The binder covered a helical surface of a periplasmic heavy metal sensor from Pseudomonadota, where alanines and other nonpolar side chains lay among histidines and charged residues. Structures and outcomes alike came from computation, and nothing was measured experimentally.

Target sequence: MKTATRLLRSLAPVCVFALVSMSASAQHAHGTSPYAHGQSAEIPSLTAEEVRELREGDGMGLARAAELNRFPGPRHLLELKAELGLAGRQLRRIEAIYEKMKAQAVAKGETILAAERHLAGLFASGGPTAAKVTQVTGHLGAMQGELRAIHLLAHIEAARELTPEQVESYHRLRGYSH

Starting binder, a 69-residue miniprotein: DDDVSDDEIRDFRELMSRRFDAGIFPNSSDFDFLRELFREAERAGNSEEMRSAYRAFRALYEEYRRDNI

Modelled complex:
């Protein structure tokens, strides 16, 4: 019962986009491979920045669809709390939304990192099967979708705590049109 | 800080080698996935993958605990 209760400590944040970044990296490979340089020491398919961001539960642009369409996220709302007049119960509820989202994102991010490391290990050992690769990448794809949902749902919850005027103020403060 | 102790890995290895007791861990695909990752890493003698799977399990378990309070 005590085995899993050892301390969790903060990890430094960096940007994730394993799904998008892996695709973008492949798009740049004409001639010398973009992988020819050193990668993250821990996980070759991710940059050091991506590893840090997954560990810290950073948003990484995953909820841009919500952000740009009047569904602000809890992190930036808290950064602008004075400008938006967030106080009392409203502020505490937005803080709780942020803490929940971060805990979920950190847990999902660590699981994604474990999956990426394992996938790389399968190829490094020279023994992957099509079935194993398909199984791991299928689960990885599901987790990446779930991570995006964690952030998108937090934007939905946070926006519900705001008045229409606060949403308008946020939109102007962030420099969004109209 | 981020170090996973040898004691933690030993305890986790024993846990992963046993059948789950009903109700101790959620019936979730992520827990099952991490269990299998740890087992494969153990068979391969890959301590970095073992630590990675344990770190992920620890984070997932702490998130589960928060949801059940």
């Amino acid at each position: 019962m005590k085995t899993a209760t050892r301390l969790l400590r903060s990890l430094a944040p960096v940007c994730v986009f394993a799904l998008v970044s892996m695709s973008a990296s492949a798009q740049h490979a004409h001639g010398t491979s973009p992988y020819a340089h050193g990668q993250s020491a821990e996980i070759p398919s991710l940059t050091a920045e991506e590893v840090r961001e997954l560990r810290e539960g950073d948003g990484m642009g995953l909820a841009r669809a919500a952000e740009l369409n009047r569904f602000p996220g809890p992190r930036h709302l808290l950064e602008l709390k004075a400008e938006l007049g967030l106080a009392g119960r409203q502020l505490r509820r937005i803080e709780a939304i942020y803490e929940k989202m971060k805990a979920q994102a950190v847990a999902k991010g660590e699981t994604i990192l474990a999956a990426e490391r394992h996938l790389a290990g399968l190829f490094a050992s020279g023994g992957p099967t099509a079935a194993k690769v398909t199984q791991v990448t299928g689960h990885l794809g599901a987790m990446q979708g779930e991570l995006r949902a964690i952030h998108l749902l937090a934007h939905i919850e946070a926006a519900r705590e705001l008045t229409p005027e606060q949403v308008e103020s946020y939109h102007r403060l962030r420099g969004y049109s109209h | 800080d981020d170090d996973v102790s040898d004691d933690e890995i030993r305890d986790f290895r024993e846990l992963m080698s046993r059948r789950f007791d009903a109700g101790i861990f959620p019936n979730s695909s992520d827990f099952d996935f991490l269990r299998e990752l740890f087992r494969e890493a153990e068979r391969a003698g890959n301590s970095e993958e073992m630590r990675s799977a344990y770190r992920a399990f620890r984070a997932l378990y702490e998130e589960y605990r928060r949801d059940n309070i």

The binder met this surface with its second and third helices. Each candidate added substitutions to the incumbent, the best design so far, and was compared with it. Residues belong to the binder unless assigned to the target.

The first candidate, with phenylalanine in place of both Ser52 and Leu60, was predicted to be harmless but no improvement. Ser52 had rested on target Ala114, and the larger ring also reached target Glu42, Ile43, Leu113 and Arg117 as the binder shifted. Position 60 still only grazed target Ala107. The broader contact brought no net gain, so the starting design remained the incumbent.

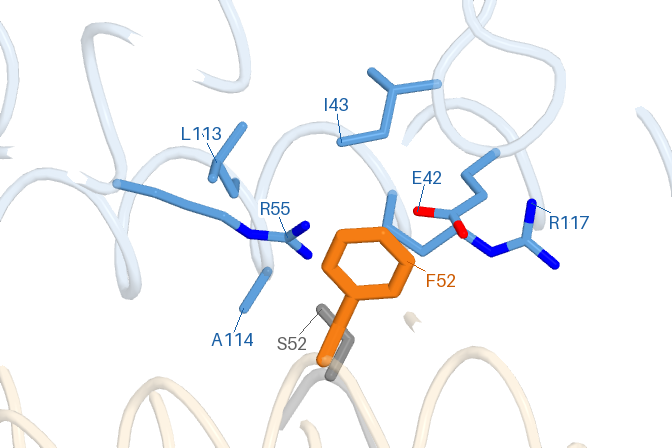
Phenylalanine (orange) in place of Ser52 (gray), with target residues in blue, including Leu113, Ala114 and Arg117. Dashes in these pictures mark polar contacts in a single prediction; the discussion ignores those that don't recur across predictions.

Aspartate in place of Glu8, with methionine in place of Arg55, underperformed in silico. Position 8 had been marginal to the interface. Methionine removed a like-charge encounter with the target's own Arg55, but the binder moved and kept only a slight touch on target Glu110. Arginine's fit against that acidic residue may have outweighed the repulsion.

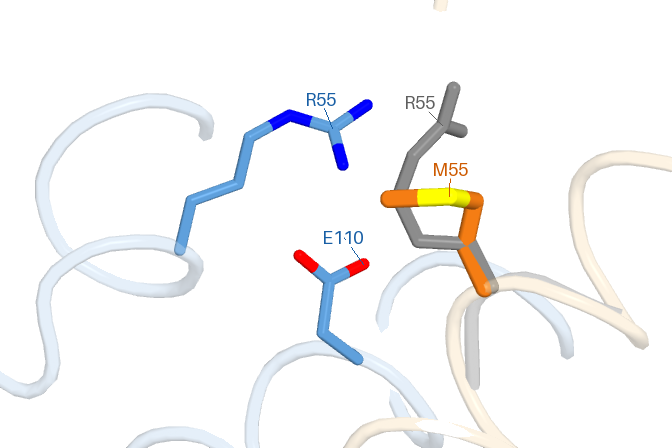
Methionine in place of binder Arg55, with target Arg55 and Glu110.

Aspartate in place of Glu8, serine in place of Ala56 and glutamate in place of Arg58 were together expected to hurt badly. No reliable binding arrangement emerged. Of these positions, only Ala56 had been firmly in the interface, against target Glu110 and Thr111, where a hydroxyl might have been costly to bury.

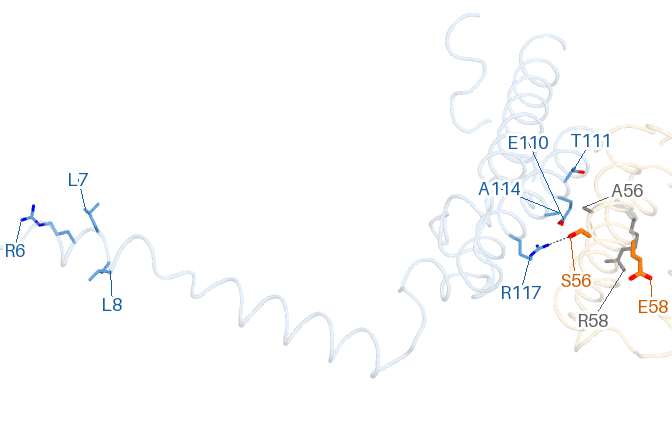
Serine in place of Ala56 and glutamate in place of Arg58, with target residues including Glu110, Thr111 and Arg117.

The next candidate had serine in place of both Asp11 and Phe33, and glycine in place of Glu49. It was predicted to destabilize the complex severely, and its placement became uncertain. Phe33 had covered target Ala115, Val136 and His139, a patch too broad for serine. Glycine could not reproduce Glu49's contacts with target Arg117 and His118, and it tends to weaken helices. Either substitution could have been responsible.

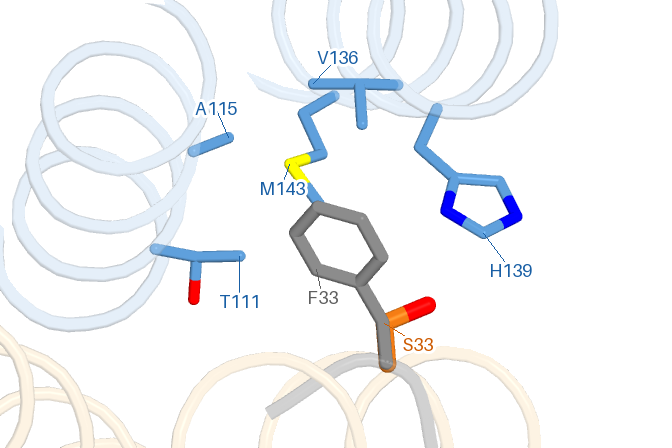
Serine in place of Phe33, with target residues including Ala115, Val136 and His139.

Arginine in place of Glu48 and tyrosine in place of Glu63 were predicted to be harmful. Position 48 stayed peripheral. Tyrosine formed a hydrogen bond to target Gln104 and exchanged contact with target Ala107 for Ala103. The binder shifted, however, breaking Asp30's hydrogen bond to target His139 and lifting Ala56 off target Thr111, which may have cost more than was gained.

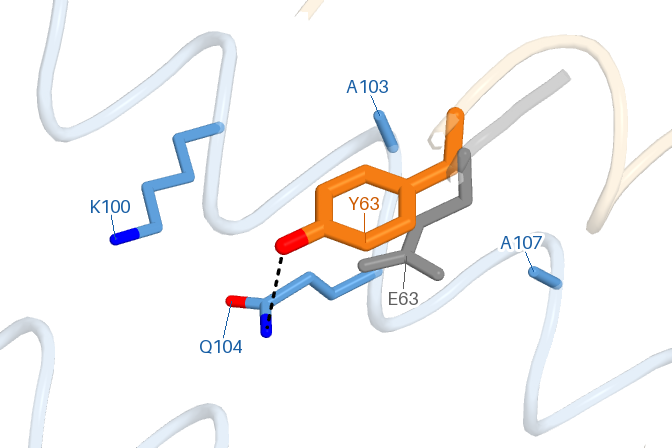
Tyrosine in place of Glu63, with target Lys100, Ala103, Gln104 and Ala107.

With glutamate in place of Asp11, histidine in place of Arg55 and leucine in place of Ala56, the binder underperformed by a wide margin in silico. It could not be positioned with confidence. Asp11 had lain outside the interface, but the other positions faced target Glu110. Leucine plausibly crowded a space suited to alanine, while histidine lacked arginine's reach and dependable charge.

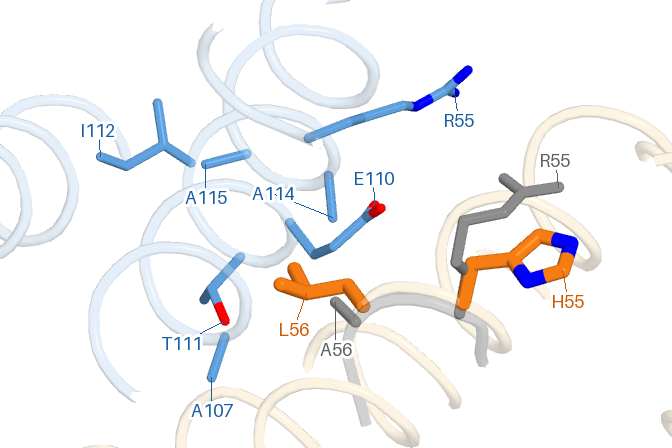
Leucine in place of Ala56 and histidine in place of binder Arg55, overlaid on the earlier pose near target Arg55, Glu110 and Thr111.

Methionine in place of Phe12 and aspartate in place of Glu49 were expected to hurt. Position 12 had no lasting target contact in either form. The shorter aspartate still met target Arg117 but neither lay against nor hydrogen-bonded to target His118, and Ala56 left target Thr111 as the binder moved. Losing the histidine altogether may have mattered, though an effect of position 12 on the fold remained possible.

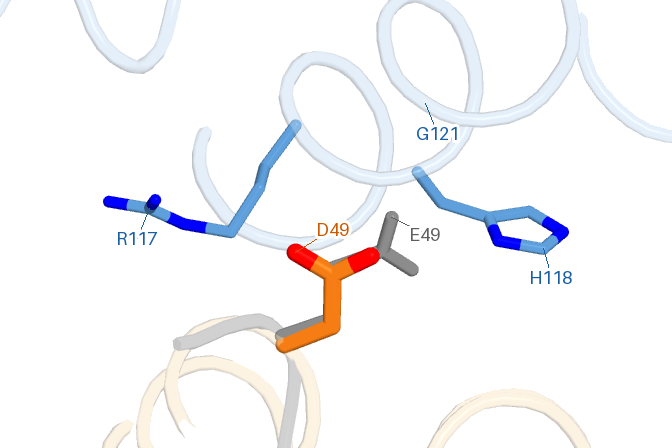
Aspartate in place of Glu49, with target Arg117, His118 and Gly121.

A candidate with threonine in place of Leu37 and phenylalanine in place of Leu60 was predicted to destabilize the complex. Leucine had spanned target Ala114 and His118, whereas the smaller, more polar threonine reached only the histidine. The binder shifted, and Ala56 again lost target Thr111. Because Phe60 had been tolerated in the first candidate, threonine was the likelier cause.

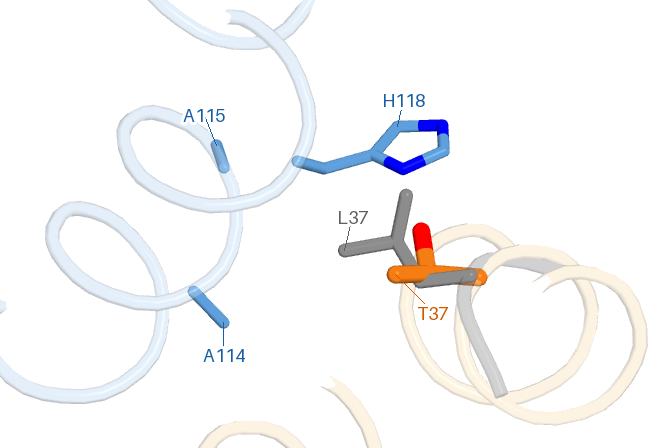
Threonine in place of Leu37, with target Ala114, Ala115 and His118.

Aspartate in place of Ser52, paired with arginine in place of Glu63, was predicted to be very harmful. The model gave no trustworthy complex, so there were no new contacts to explain the result. Ser52 had touched target Ala114, and Glu63 had lain along target Gln104 and Ala107. Reversing the charge at 63, near the target's lysines, was one possible cause.

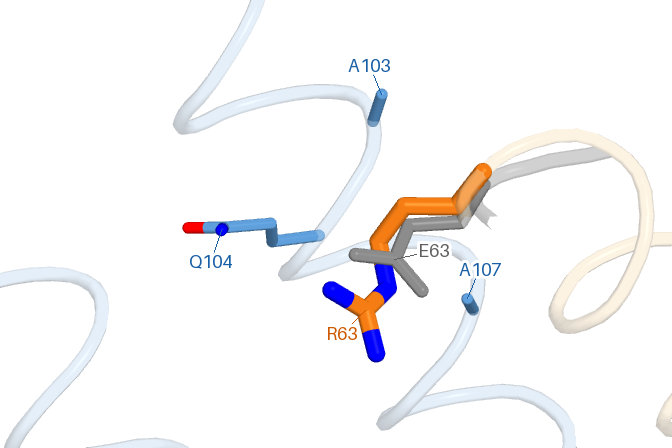
Arginine in place of Glu63, with target Ala103, Gln104 and Ala107.

Isoleucine in place of Leu34 and histidine in place of Ser52 underperformed heavily in silico. Isoleucine kept leucine's contact with target Thr111, while histidine gave up target Ala114 for hydrogen bonds to target Glu42 and Arg117. In the shifted complex, Asp30 lost its hydrogen bond to target His139 and Ala56 left target Thr111. These losses only partly explained so large a decline.

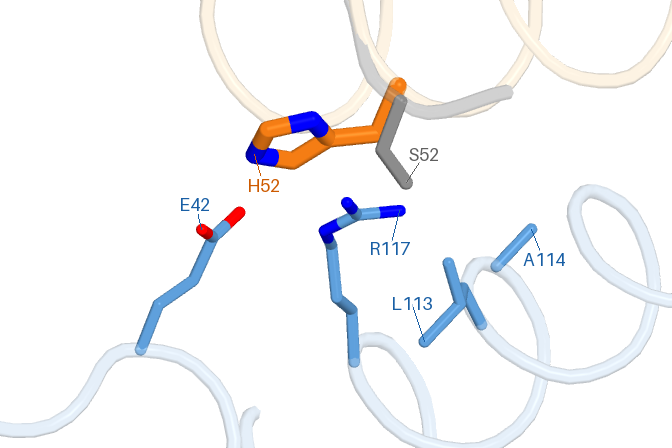
Histidine in place of Ser52, with target Glu42, Leu113, Ala114 and Arg117.

Another candidate combined isoleucine in place of Asp30, threonine in place of Glu49 and phenylalanine in place of Arg66. It was expected to hurt greatly, and no convincing docked structure resulted. Asp30 had formed a salt bridge with target Lys108 and a hydrogen bond to target His139, both impossible for isoleucine. That made it the leading suspect, although the other positions had also touched the target.

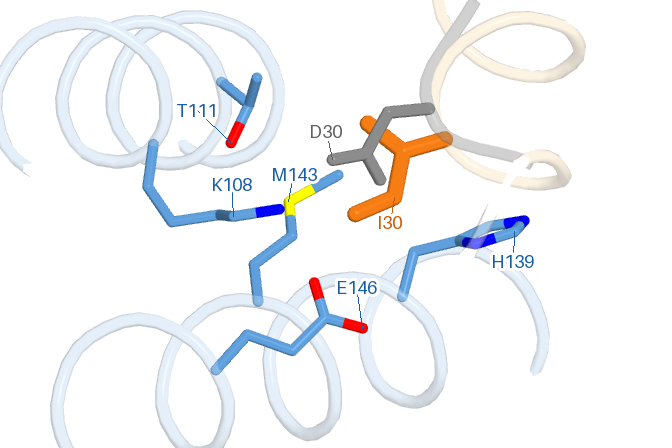
Isoleucine in place of Asp30, with target residues including Lys108, His139 and Met143.

Valine in place of Arg66 and arginine in place of Ile69 were predicted to stabilize the complex. Valine kept the contact with target Ala103 and added target Glu99. At the binder's tip, where isoleucine had made no consistent contact, arginine formed a salt bridge with that same glutamate. Ala59 also gained target Val106. The pair probably secured this end of the third helix, and the candidate became the incumbent.

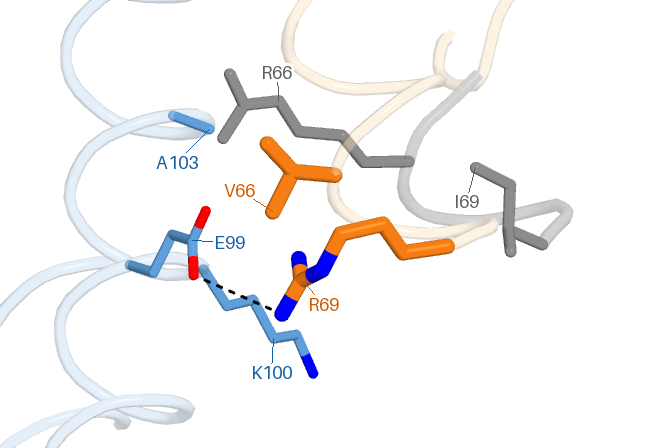
Valine in place of Arg66 and arginine in place of Ile69, with target Glu99, Lys100 and Ala103.

On that background, asparagine in place of Asp2, isoleucine in place of Val4 and lysine in place of binder Glu42 were predicted to be harmful. None of these positions engaged the target before or after. Elsewhere, polar links to target Glu110 and Arg117 appeared, but Asp30, Ser52 and Ala59 lost contact with target Thr111, Ala114 and Val106, respectively. Any effect was presumably indirect.

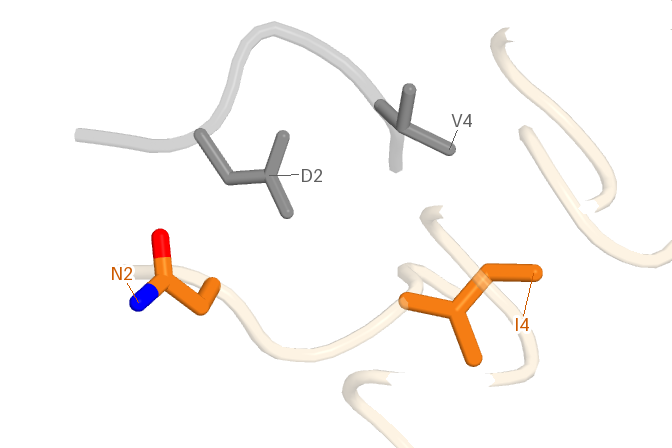
Asparagine in place of Asp2 and isoleucine in place of Val4, with the old binder overlaid on the new pose and no target residue close enough to draw.

Isoleucine in place of Leu37 and alanine in place of Glu48 underperformed the incumbent in silico. Alanine ended a like-charge approach to target Glu42, but isoleucine, which branches closer to the backbone than leucine, kept target His118 and lost target Ala114. Ser52, Ala56 and Ala59 each lost a contact too, suggesting a looser fit along the third helix.

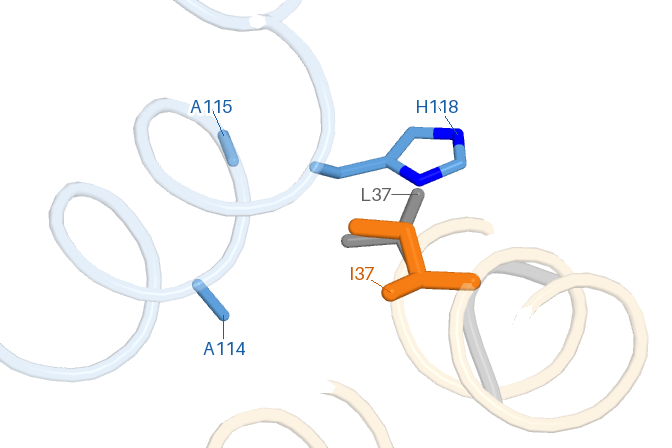
Isoleucine in place of Leu37, with target Ala114, Ala115 and His118.

Asparagine in place of Asp2, tyrosine in place of Arg13 and threonine in place of Glu49 were predicted to be helpful. Positions 2 and 13 stayed clear of the target. Threonine remained against target Arg117 and His118 without glutamate's hydrogen bond, so that bond appeared dispensable. Ser52 gained a hydrogen bond to target Arg117, and binder Arg55 formed a salt bridge with target Glu110 while nearing the like-charged target Arg117. No single substitution could be credited, and all were carried into the new incumbent.

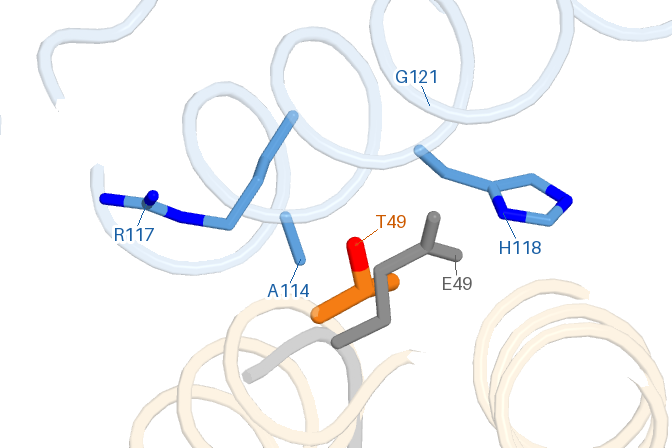
Threonine in place of Glu49, with target Ala114, Arg117, His118 and Gly121.

Isoleucine in place of Leu37, with aspartate in place of both Glu40 and Ser52, was expected neither to help nor to hurt. Isoleucine traded target Ala114 for Ala115, and Asp40 preserved the hydrogen bond to target His118 and the salt bridge with target Lys132. Asp52 kept target Ala114 and formed salt bridges with target Arg55 and Arg117, perhaps offsetting a cost at 37. Aspartate at 52 was thus tolerable in this setting, but the incumbent stayed.

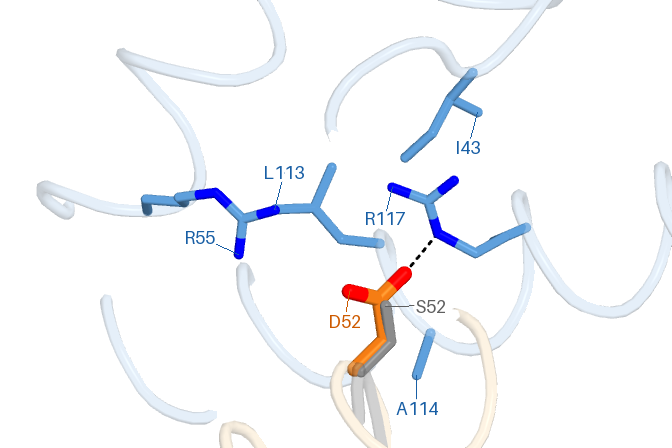
Aspartate in place of Ser52, with target residues including Arg55, Ala114 and Arg117.

The best design therefore carried Asn2, Tyr13, Thr49, Val66 and Arg69. It far outperformed the starting binder in silico, with a confidently modelled interface.

Final binder: DNDVSDDEIRDFYELMSRRFDAGIFPNSSDFDFLRELFREAERAGNSETMRSAYRAFRALYEEYRVDNR

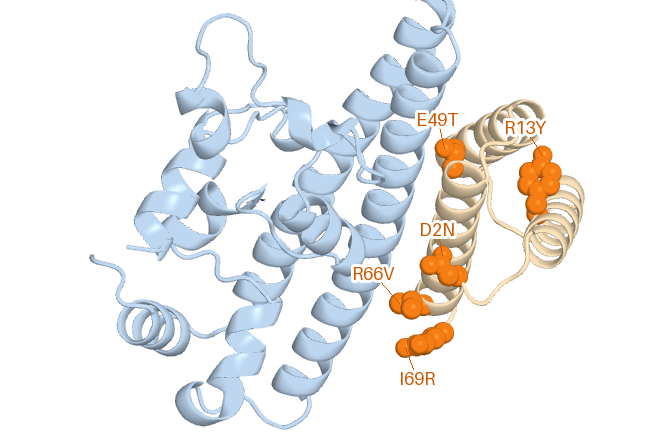
The final complex, with the target pale blue, the binder pale orange and side chains differing from the start shown as orange spheres.

Although substitutions were always tested in groups, the predictions favored a recognizable pattern. On the second helix, that meant an aromatic ring at 33 over target Ala115, Val136 and His139, and leucines at 34 and 37 against target Thr111, Ala114 and His118. Acids flanked this core, with 30 facing target Lys108 and His139, and 40 facing target His118 and Lys132.

On the third helix, the predictions favored small alanines at 56 and 59, a side chain at 49 resting on both target Arg117 and His118, arginine at 55 beside target Glu110, and glutamate retained at 63. Valine at 66 and arginine at 69 suited the area around target Glu99. Position 52 accepted varied side chains in some combinations, but none improved on serine. The predictions argued against shrinking 33 or 37, removing the acid at 30, enlarging 56, or gaining new polar contacts at the expense of the close fit along target Thr111 and Ala114.